The target is the Rho termination factor N-terminal domain-containing protein from Paenibacillus: MPKVLKDFRDRHTRKIYRIDSDYDVTNEDYLKHLQNLGYVEVDLEDMTKEELLDYAKAKEIGGVNATMKKADILETIKAVP

The starting antibody Fv, with heavy chain (HC) and light chain (LC) each numbered sequentially, is: VH: QVQLQQSGAELVKPGASVKLSCKASGYTFTDYDMYWVKQRPGQGLEWIGEIYPKDGETNFNEKFKSKATLTVDKSSSTAYMQLSSLTSEDSAVYYCTRLYVPNYWGQGTLVTVSA VL: DIQMTQSPASLSVSVGETVTITCRASENIYKSLAWYQQKQGKSPQLLVYAAFKLADGVPSRFSGSGSGTQYSLKINSLQSEDFGSYYCQHLDLDSSTFGGGTKLEIK

Folding the sequences together gives this model.
């Protein structure tokens, strides 16, 4: 489940979400809108290389570094259960 | 096919009010915020406010809170903006727009305030 | 209140040149930044959203970048159709702020 990056009230469900909580996706267009506005973590595929490295560090995922191609970093992250 | 069709140009006197319309088609009107944007001749873009058609909730740029009133008619899929107490500073093109991705913009409505 | 400071206000450049336009936000905006092109007499058109994503149909000579408070639009190898005005925008759930704009003129 994608992580909440800023506090907000979901416009469709009216549920209040706090930073660092998990977002319960119920509408894909609204999810994309929230991601584009920086309220919800973007999909891994949409992250920049730098964002993927930061993500891996935060999740304590090893085996990635700045010399790798973005695609290989992404594949390594996705391989973690 | 999404379309935002705005009402025609307005020539109005200082102190009057005007109500602009924006008819939406090609999508579920009540599921997306509608935004209003002002552009004075030769000037930049200013956000006026937004309305969520499903429940009528609004948010405003503080500059426009006492100037603009936003409403919708869900049955006709039409958004409205009323501008009150018009002055020459209100002479501008006014856009309605849906600022999700993809973006959709109306063609703009020119309001001219002249004695 | 988030403020967007866009620079430069105007540029006079030739076809084939590369241009960078910048926006600075008053606080972290988490890449919630869009770039628009506006031709004289037309509605604005989205070029870039989420700081770096190209809108459908936008030529690859346009690119967006940045994070935190500093963002840029780059236009490589300008074409004649690229002249016009450019705006950055921060869009939030309850507010929006446009930059002051950049007028891009032919030299």

All structures and binding effects here are predictions from computer-generated interfaces, not measurements.

## Design 1: HC Y52S

HC Y52S is expected to hurt binding greatly. In CDR-H2, the tyrosine packs against target R11 and hydrogen-bonds to target H12. The serine variant cannot be placed reliably, suggesting that so short a side chain fails to support this target loop.

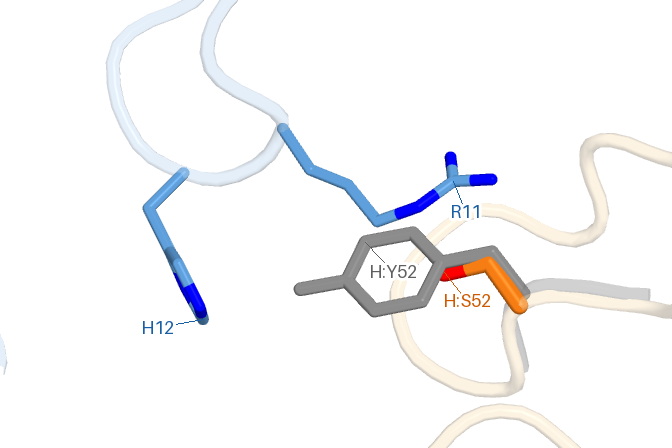
HC Y52S, overlaid on the earlier pose near target R11 and H12, with the old side chain gray, the new one orange and target residues blue. Only one of the repeated predictions is pictured each time, with dashes for its possible hydrogen bonds; some don't hold up in repeat predictions, and the text doesn't count them.

## Design 2: HC L99Q, HC Y100G, LC K31L

With HC L99Q, HC Y100G and LC K31L, predicted affinity decreases sharply. In the starting CDR-H3, HC L99 grazes target H33 and HC Y100 rests against it, while LC K31 forms a salt bridge with target E51. Losing the ring or the charge could matter, but no dependable pose emerges.

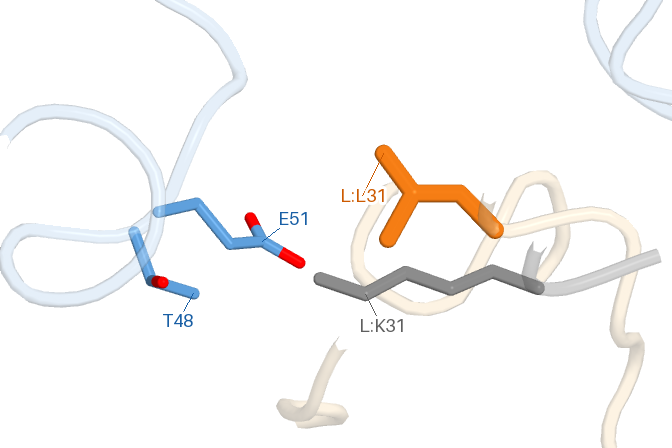
LC K31L beside target T48 and E51.

## Design 3: HC Y52N, LC Y49N

Pairing HC Y52N with LC Y49N ranks far worse. Asparagines replace the ring against target R11 and a framework ring against target N36. They can hydrogen-bond but offer less packing surface, and the binding mode becomes uncertain.

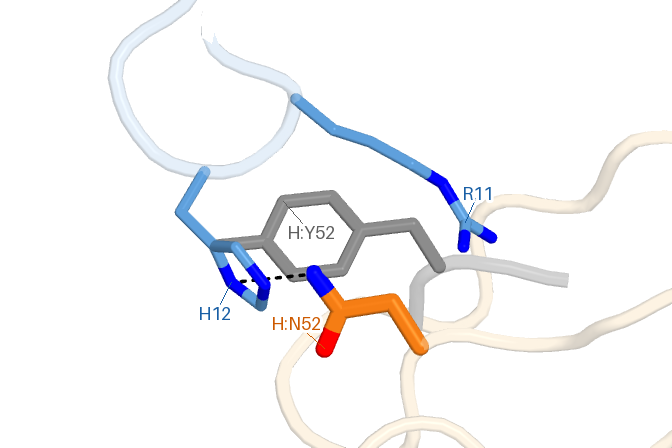
HC Y52N near target R11 and H12.

## Design 4: HC D31N, HC Y35H, LC Y49W

HC D31N, HC Y35H and LC Y49W are together predicted to be deleterious. HC position 31 still only brushes target H12, and HC position 35 loses its faint touch on target H33. The larger tryptophan reaches target K32 as well as N36, but LC K53 stops packing against target D46.

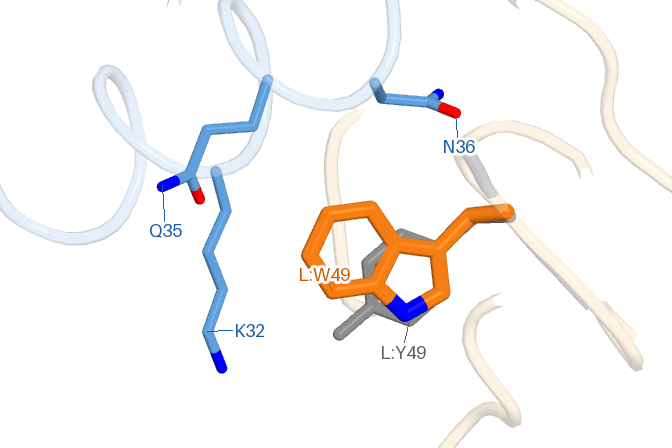
LC Y49W near target K32, Q35 and N36, with the old binder overlaid on the new pose.

## Design 5: HC Y35F, HC D55E, LC Y49W

Combining HC Y35F, HC D55E and LC Y49W ranks much worse. The mutations remove a hydroxyl near target H33, lengthen the acid that pairs with target R14, and enlarge the ring at target N36. Each looks conservative, and without a trustworthy pose the cause stays unclear.

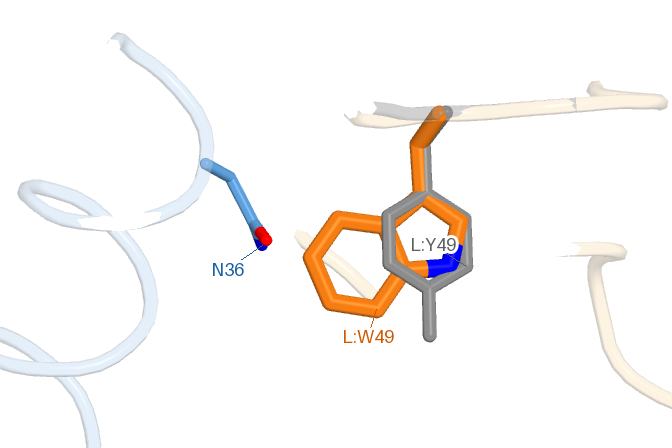
LC Y49W beside target N36, overlaid on the earlier pose.

## Design 6: HC Y35H, HC N59I

HC Y35H with HC N59I is predicted to be neutral. The histidine drifts out of steady contact with target H33, and the isoleucine skims target R11 as the asparagine did. HC E57 loses its salt bridge to target R11, perhaps tolerably because other acids surround that arginine. The starting design is kept.

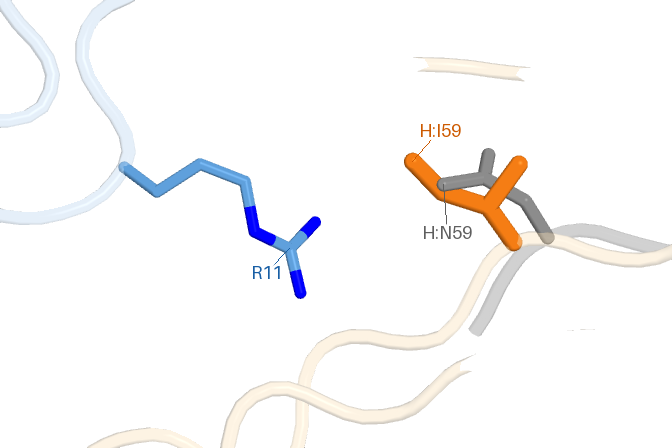
HC N59I beside target R11.

## Design 7: LC Y49E, LC L93M

LC Y49E plus LC L93M is expected to hurt substantially, and no clear pose results. In CDR-L3, the original leucine nestles against target F8, L37 and Y39. Flexible methionine may fit this hydrophobic patch less well, or the new charge near target N36 may be unwelcome.

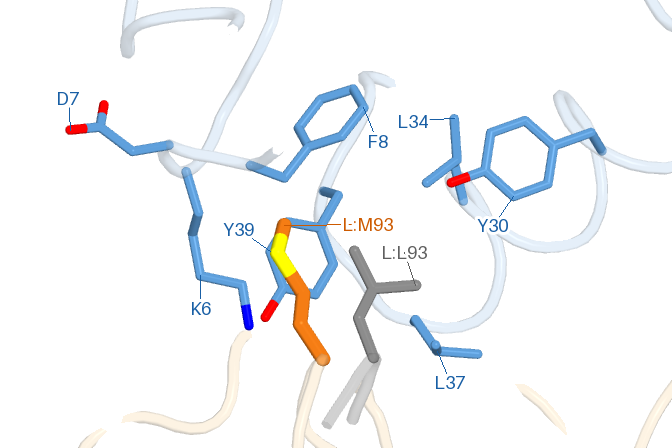
LC L93M overlaid on the earlier pose, with target F8, L34, L37 and Y39 among the residues drawn.

## Design 8: HC Y32R, LC S32D, LC D92R

Predicted affinity falls steeply with HC Y32R, LC S32D and LC D92R. The original residues hydrogen-bond to target D29, the backbone of target L37, and target Y39, respectively. The variant has no convincing pose; charges newly placed against the largely nonpolar target L37 and Y39 region may contribute.

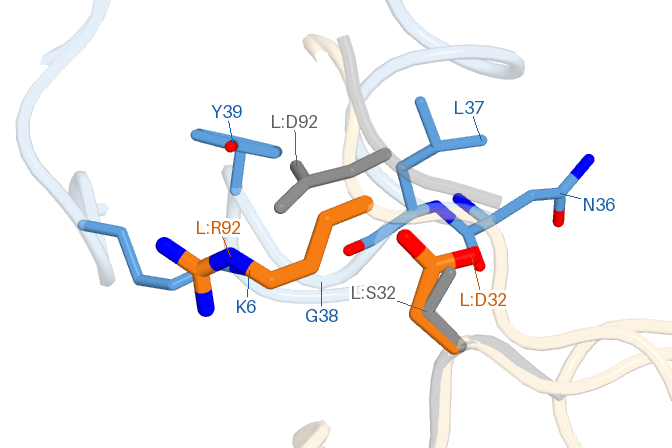
LC S32D and LC D92R overlaid on the earlier pose near target K6, N36, L37, G38 and Y39.

## Design 9: LC Y49T

LC Y49T ranks about the same and is not kept. Threonine trades packing on target N36 for a hydrogen bond to it, so a ring seems dispensable here. Elsewhere, HC D31 settles against target H12, while HC D33 loses packing on target R11 and LC S32 loses its bond to the target L37 backbone.

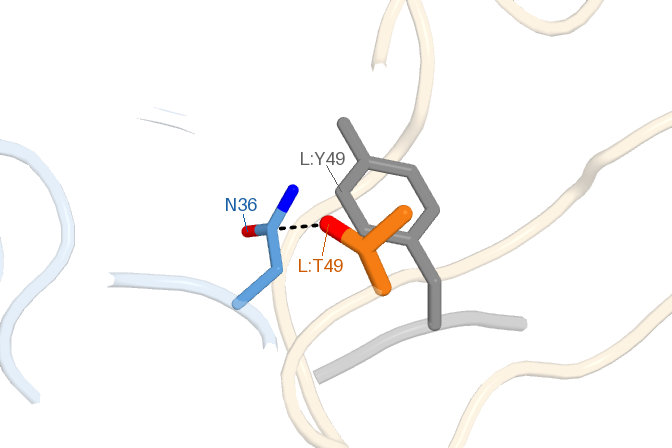
LC Y49T beside target N36.

## Design 10: HC Y100S, LC L93I

HC Y100S with LC L93I is predicted to be strongly deleterious, leaving the pose unresolved. Serine lacks the ring that covers target H33, and isoleucine branches closer to the backbone than the leucine against target F8, L37 and Y39. Either could spoil the fit.

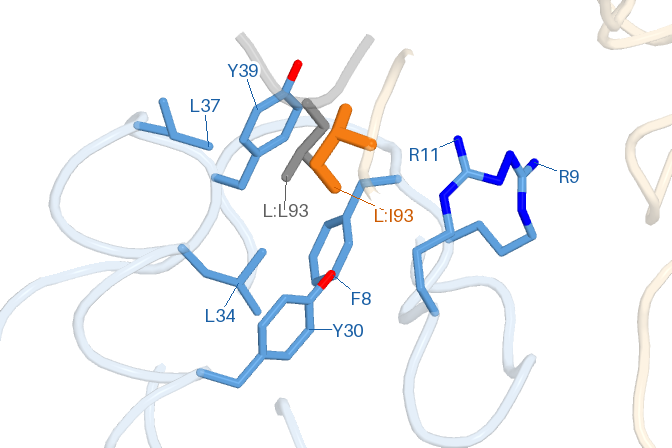
LC L93I, with nearby target residues including F8, L34, L37 and Y39.

## Design 11: LC K53F, LC D92V

Predicted affinity increases with LC K53F and LC D92V. In CDR-L2, phenylalanine gives up lysine's salt bridge to target D46 and packs on target M47 and E51. Valine keeps the packing on target Y39 without aspartate's hydrogen bond.

Nearby, LC Y49 bonds to target E51 and LC F52 meets target A58, while LC K31 leaves target E51 and sits close to the like-charged target K59. HC D33 also loses packing on target R11. Nonpolar contact plausibly outweighs these costs, though neither mutation is tested alone. This becomes the best design so far.

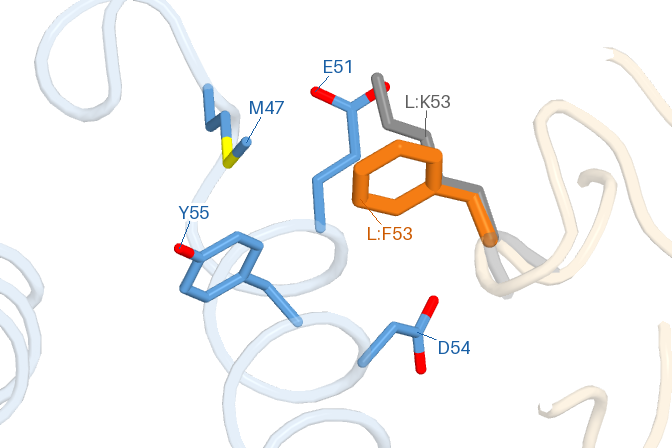
LC K53F near target M47, E51, D54 and Y55, with the old binder overlaid on the new pose.

## Design 12: HC D33E

Added to that design, HC D33E is expected to help. This CDR-H1 acid keeps its salt bridge to target R11 and now packs against it too, probably thanks to the extra methylene. HC Y100 also gains contact with target D29 and Y30. The mutation is carried forward.

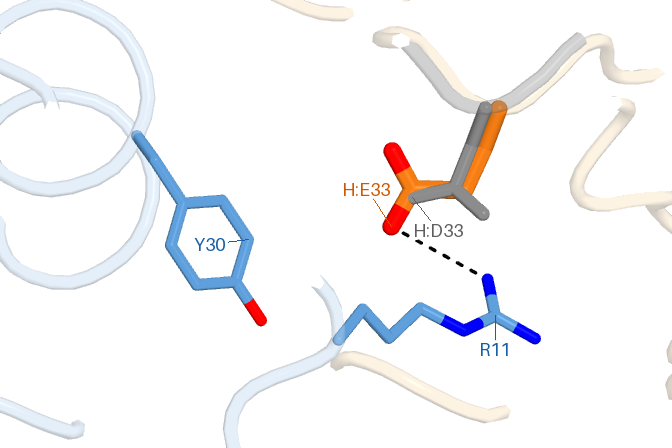
HC D33E near target R11 and Y30.

## Design 13: HC Y32F, LC S32N

HC Y32F with LC S32N ranks worse than the best design so far. Phenylalanine still packs on target D29 but lacks the hydroxyl that bonds to it. Asparagine adds a hydrogen bond to the target L37 backbone, and HC E57 gains a backbone bond with target R11. These gains apparently cannot offset the missing hydroxyl and lost packing by HC D31, HC Y100 and LC V92.

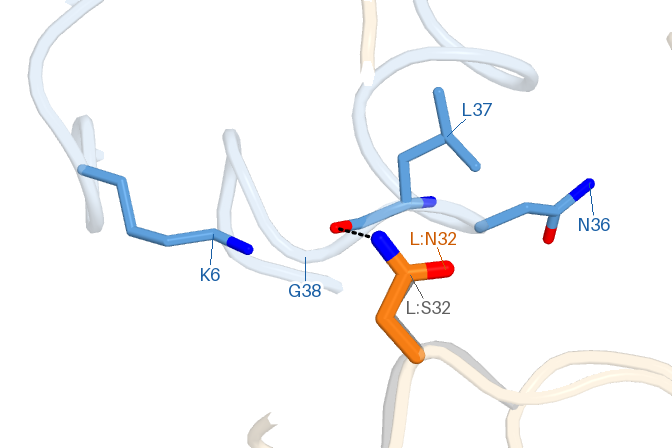
LC S32N near target K6, N36, L37 and G38.

## Design 14: HC Y52F, LC L54M, LC V92S

HC Y52F, LC L54M and LC V92S are jointly predicted to be beneficial. Phenylalanine packs on target H12 as well as R11; given the serine and asparagine results, the ring seems to matter more than its hydroxyl. Methionine preserves leucine's packing and backbone hydrogen bond with target D54. Serine only grazes target L37 and Y39, while LC Y30 gains packing on target K6. Individual contributions cannot be separated, and all three are retained.

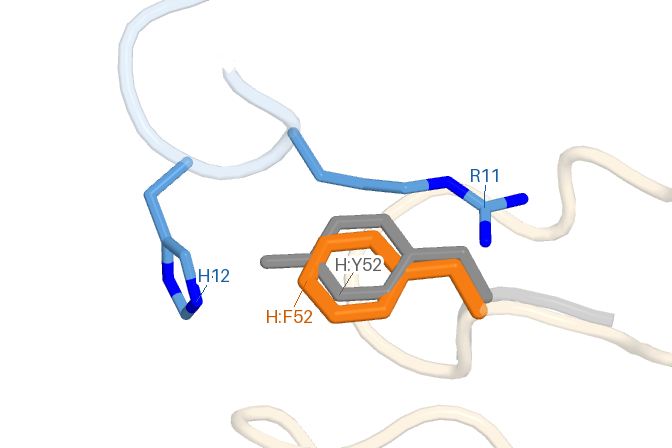
HC Y52F beside target R11 and H12.

## Design 15: HC F52Y, HC Y100G, LC F53K

HC F52Y, HC Y100G and LC F53K are expected to hurt severely. Two are reversions, while glycine strips away the ring lying against target Y30 and H33. The complex is not reliably modelled, as with the earlier small replacements at HC position 100, although those also came with other mutations.

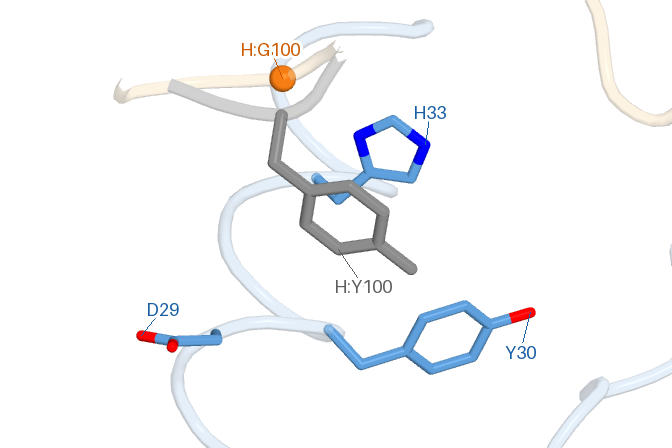
HC Y100G overlaid on the earlier pose near target D29, Y30 and H33.

## Design 16: HC D55Y, LC S32K

With HC D55Y and LC S32K, predicted affinity decreases. Tyrosine exchanges the salt bridge to target R14 for packing and a hydrogen bond to the target H12 backbone. Lysine extends from target L37 to G38, while LC Y30 loses target K6. The forfeited charge pairing may be the larger cost.

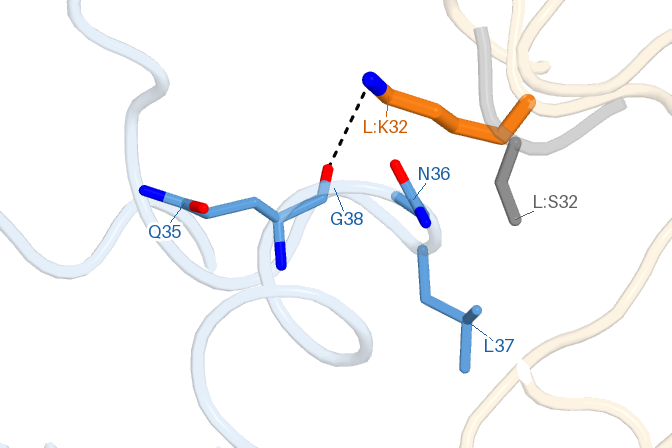
LC S32K near target Q35, N36, L37 and G38.

## What the predictions favor

Design 14 is the best overall and ranks far better than the start, with a confidently modelled interface. It carries HC D33E, HC Y52F, LC K53F, LC L54M and LC D92S: VH: QVQLQQSGAELVKPGASVKLSCKASGYTFTDYEMYWVKQRPGQGLEWIGEIFPKDGETNFNEKFKSKATLTVDKSSSTAYMQLSSLTSEDSAVYYCTRLYVPNYWGQGTLVTVSA VL: DIQMTQSPASLSVSVGETVTITCRASENIYKSLAWYQQKQGKSPQLLVYAAFFMADGVPSRFSGSGSGTQYSLKINSLQSEDFGSYYCQHLSLDSSTFGGGTKLEIK

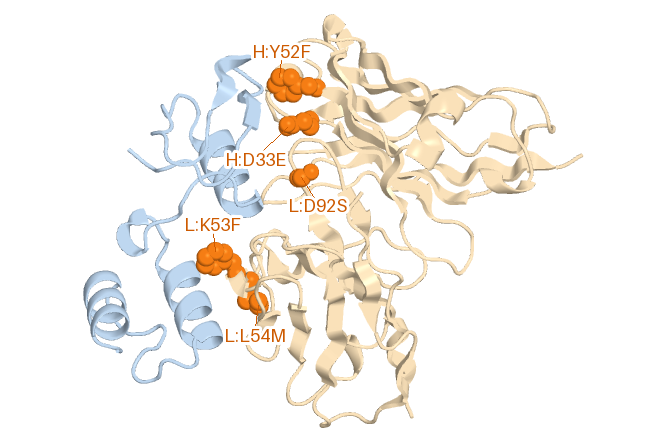
The final complex, with the target pale blue, the binder pale orange and side chains that differ from the start as orange spheres.

The predictions favor acids facing target R11 and R14, supplied by HC E33, E50, D55 and E57, with glutamate preferred over aspartate at HC position 33. They favor aromatic rings at HC position 52 against target R11 and H12 and at HC position 100 against target Y30 and H33, plus HC Y32 bonding to target D29.

On the light chain, the favored design keeps LC L93 against target F8, L34, L37 and Y39, and sets LC F52 and F53 against target Y55, A58, M47 and E51. A small neutral residue appears to suit LC position 32, while LC positions 49 and 92 allow some variety.

The clearest thing to avoid is shrinking HC position 52 to serine. Evidence from combined mutations also argues against shrinking HC Y100, reshaping LC L93, replacing HC D55 or putting charge at LC position 32.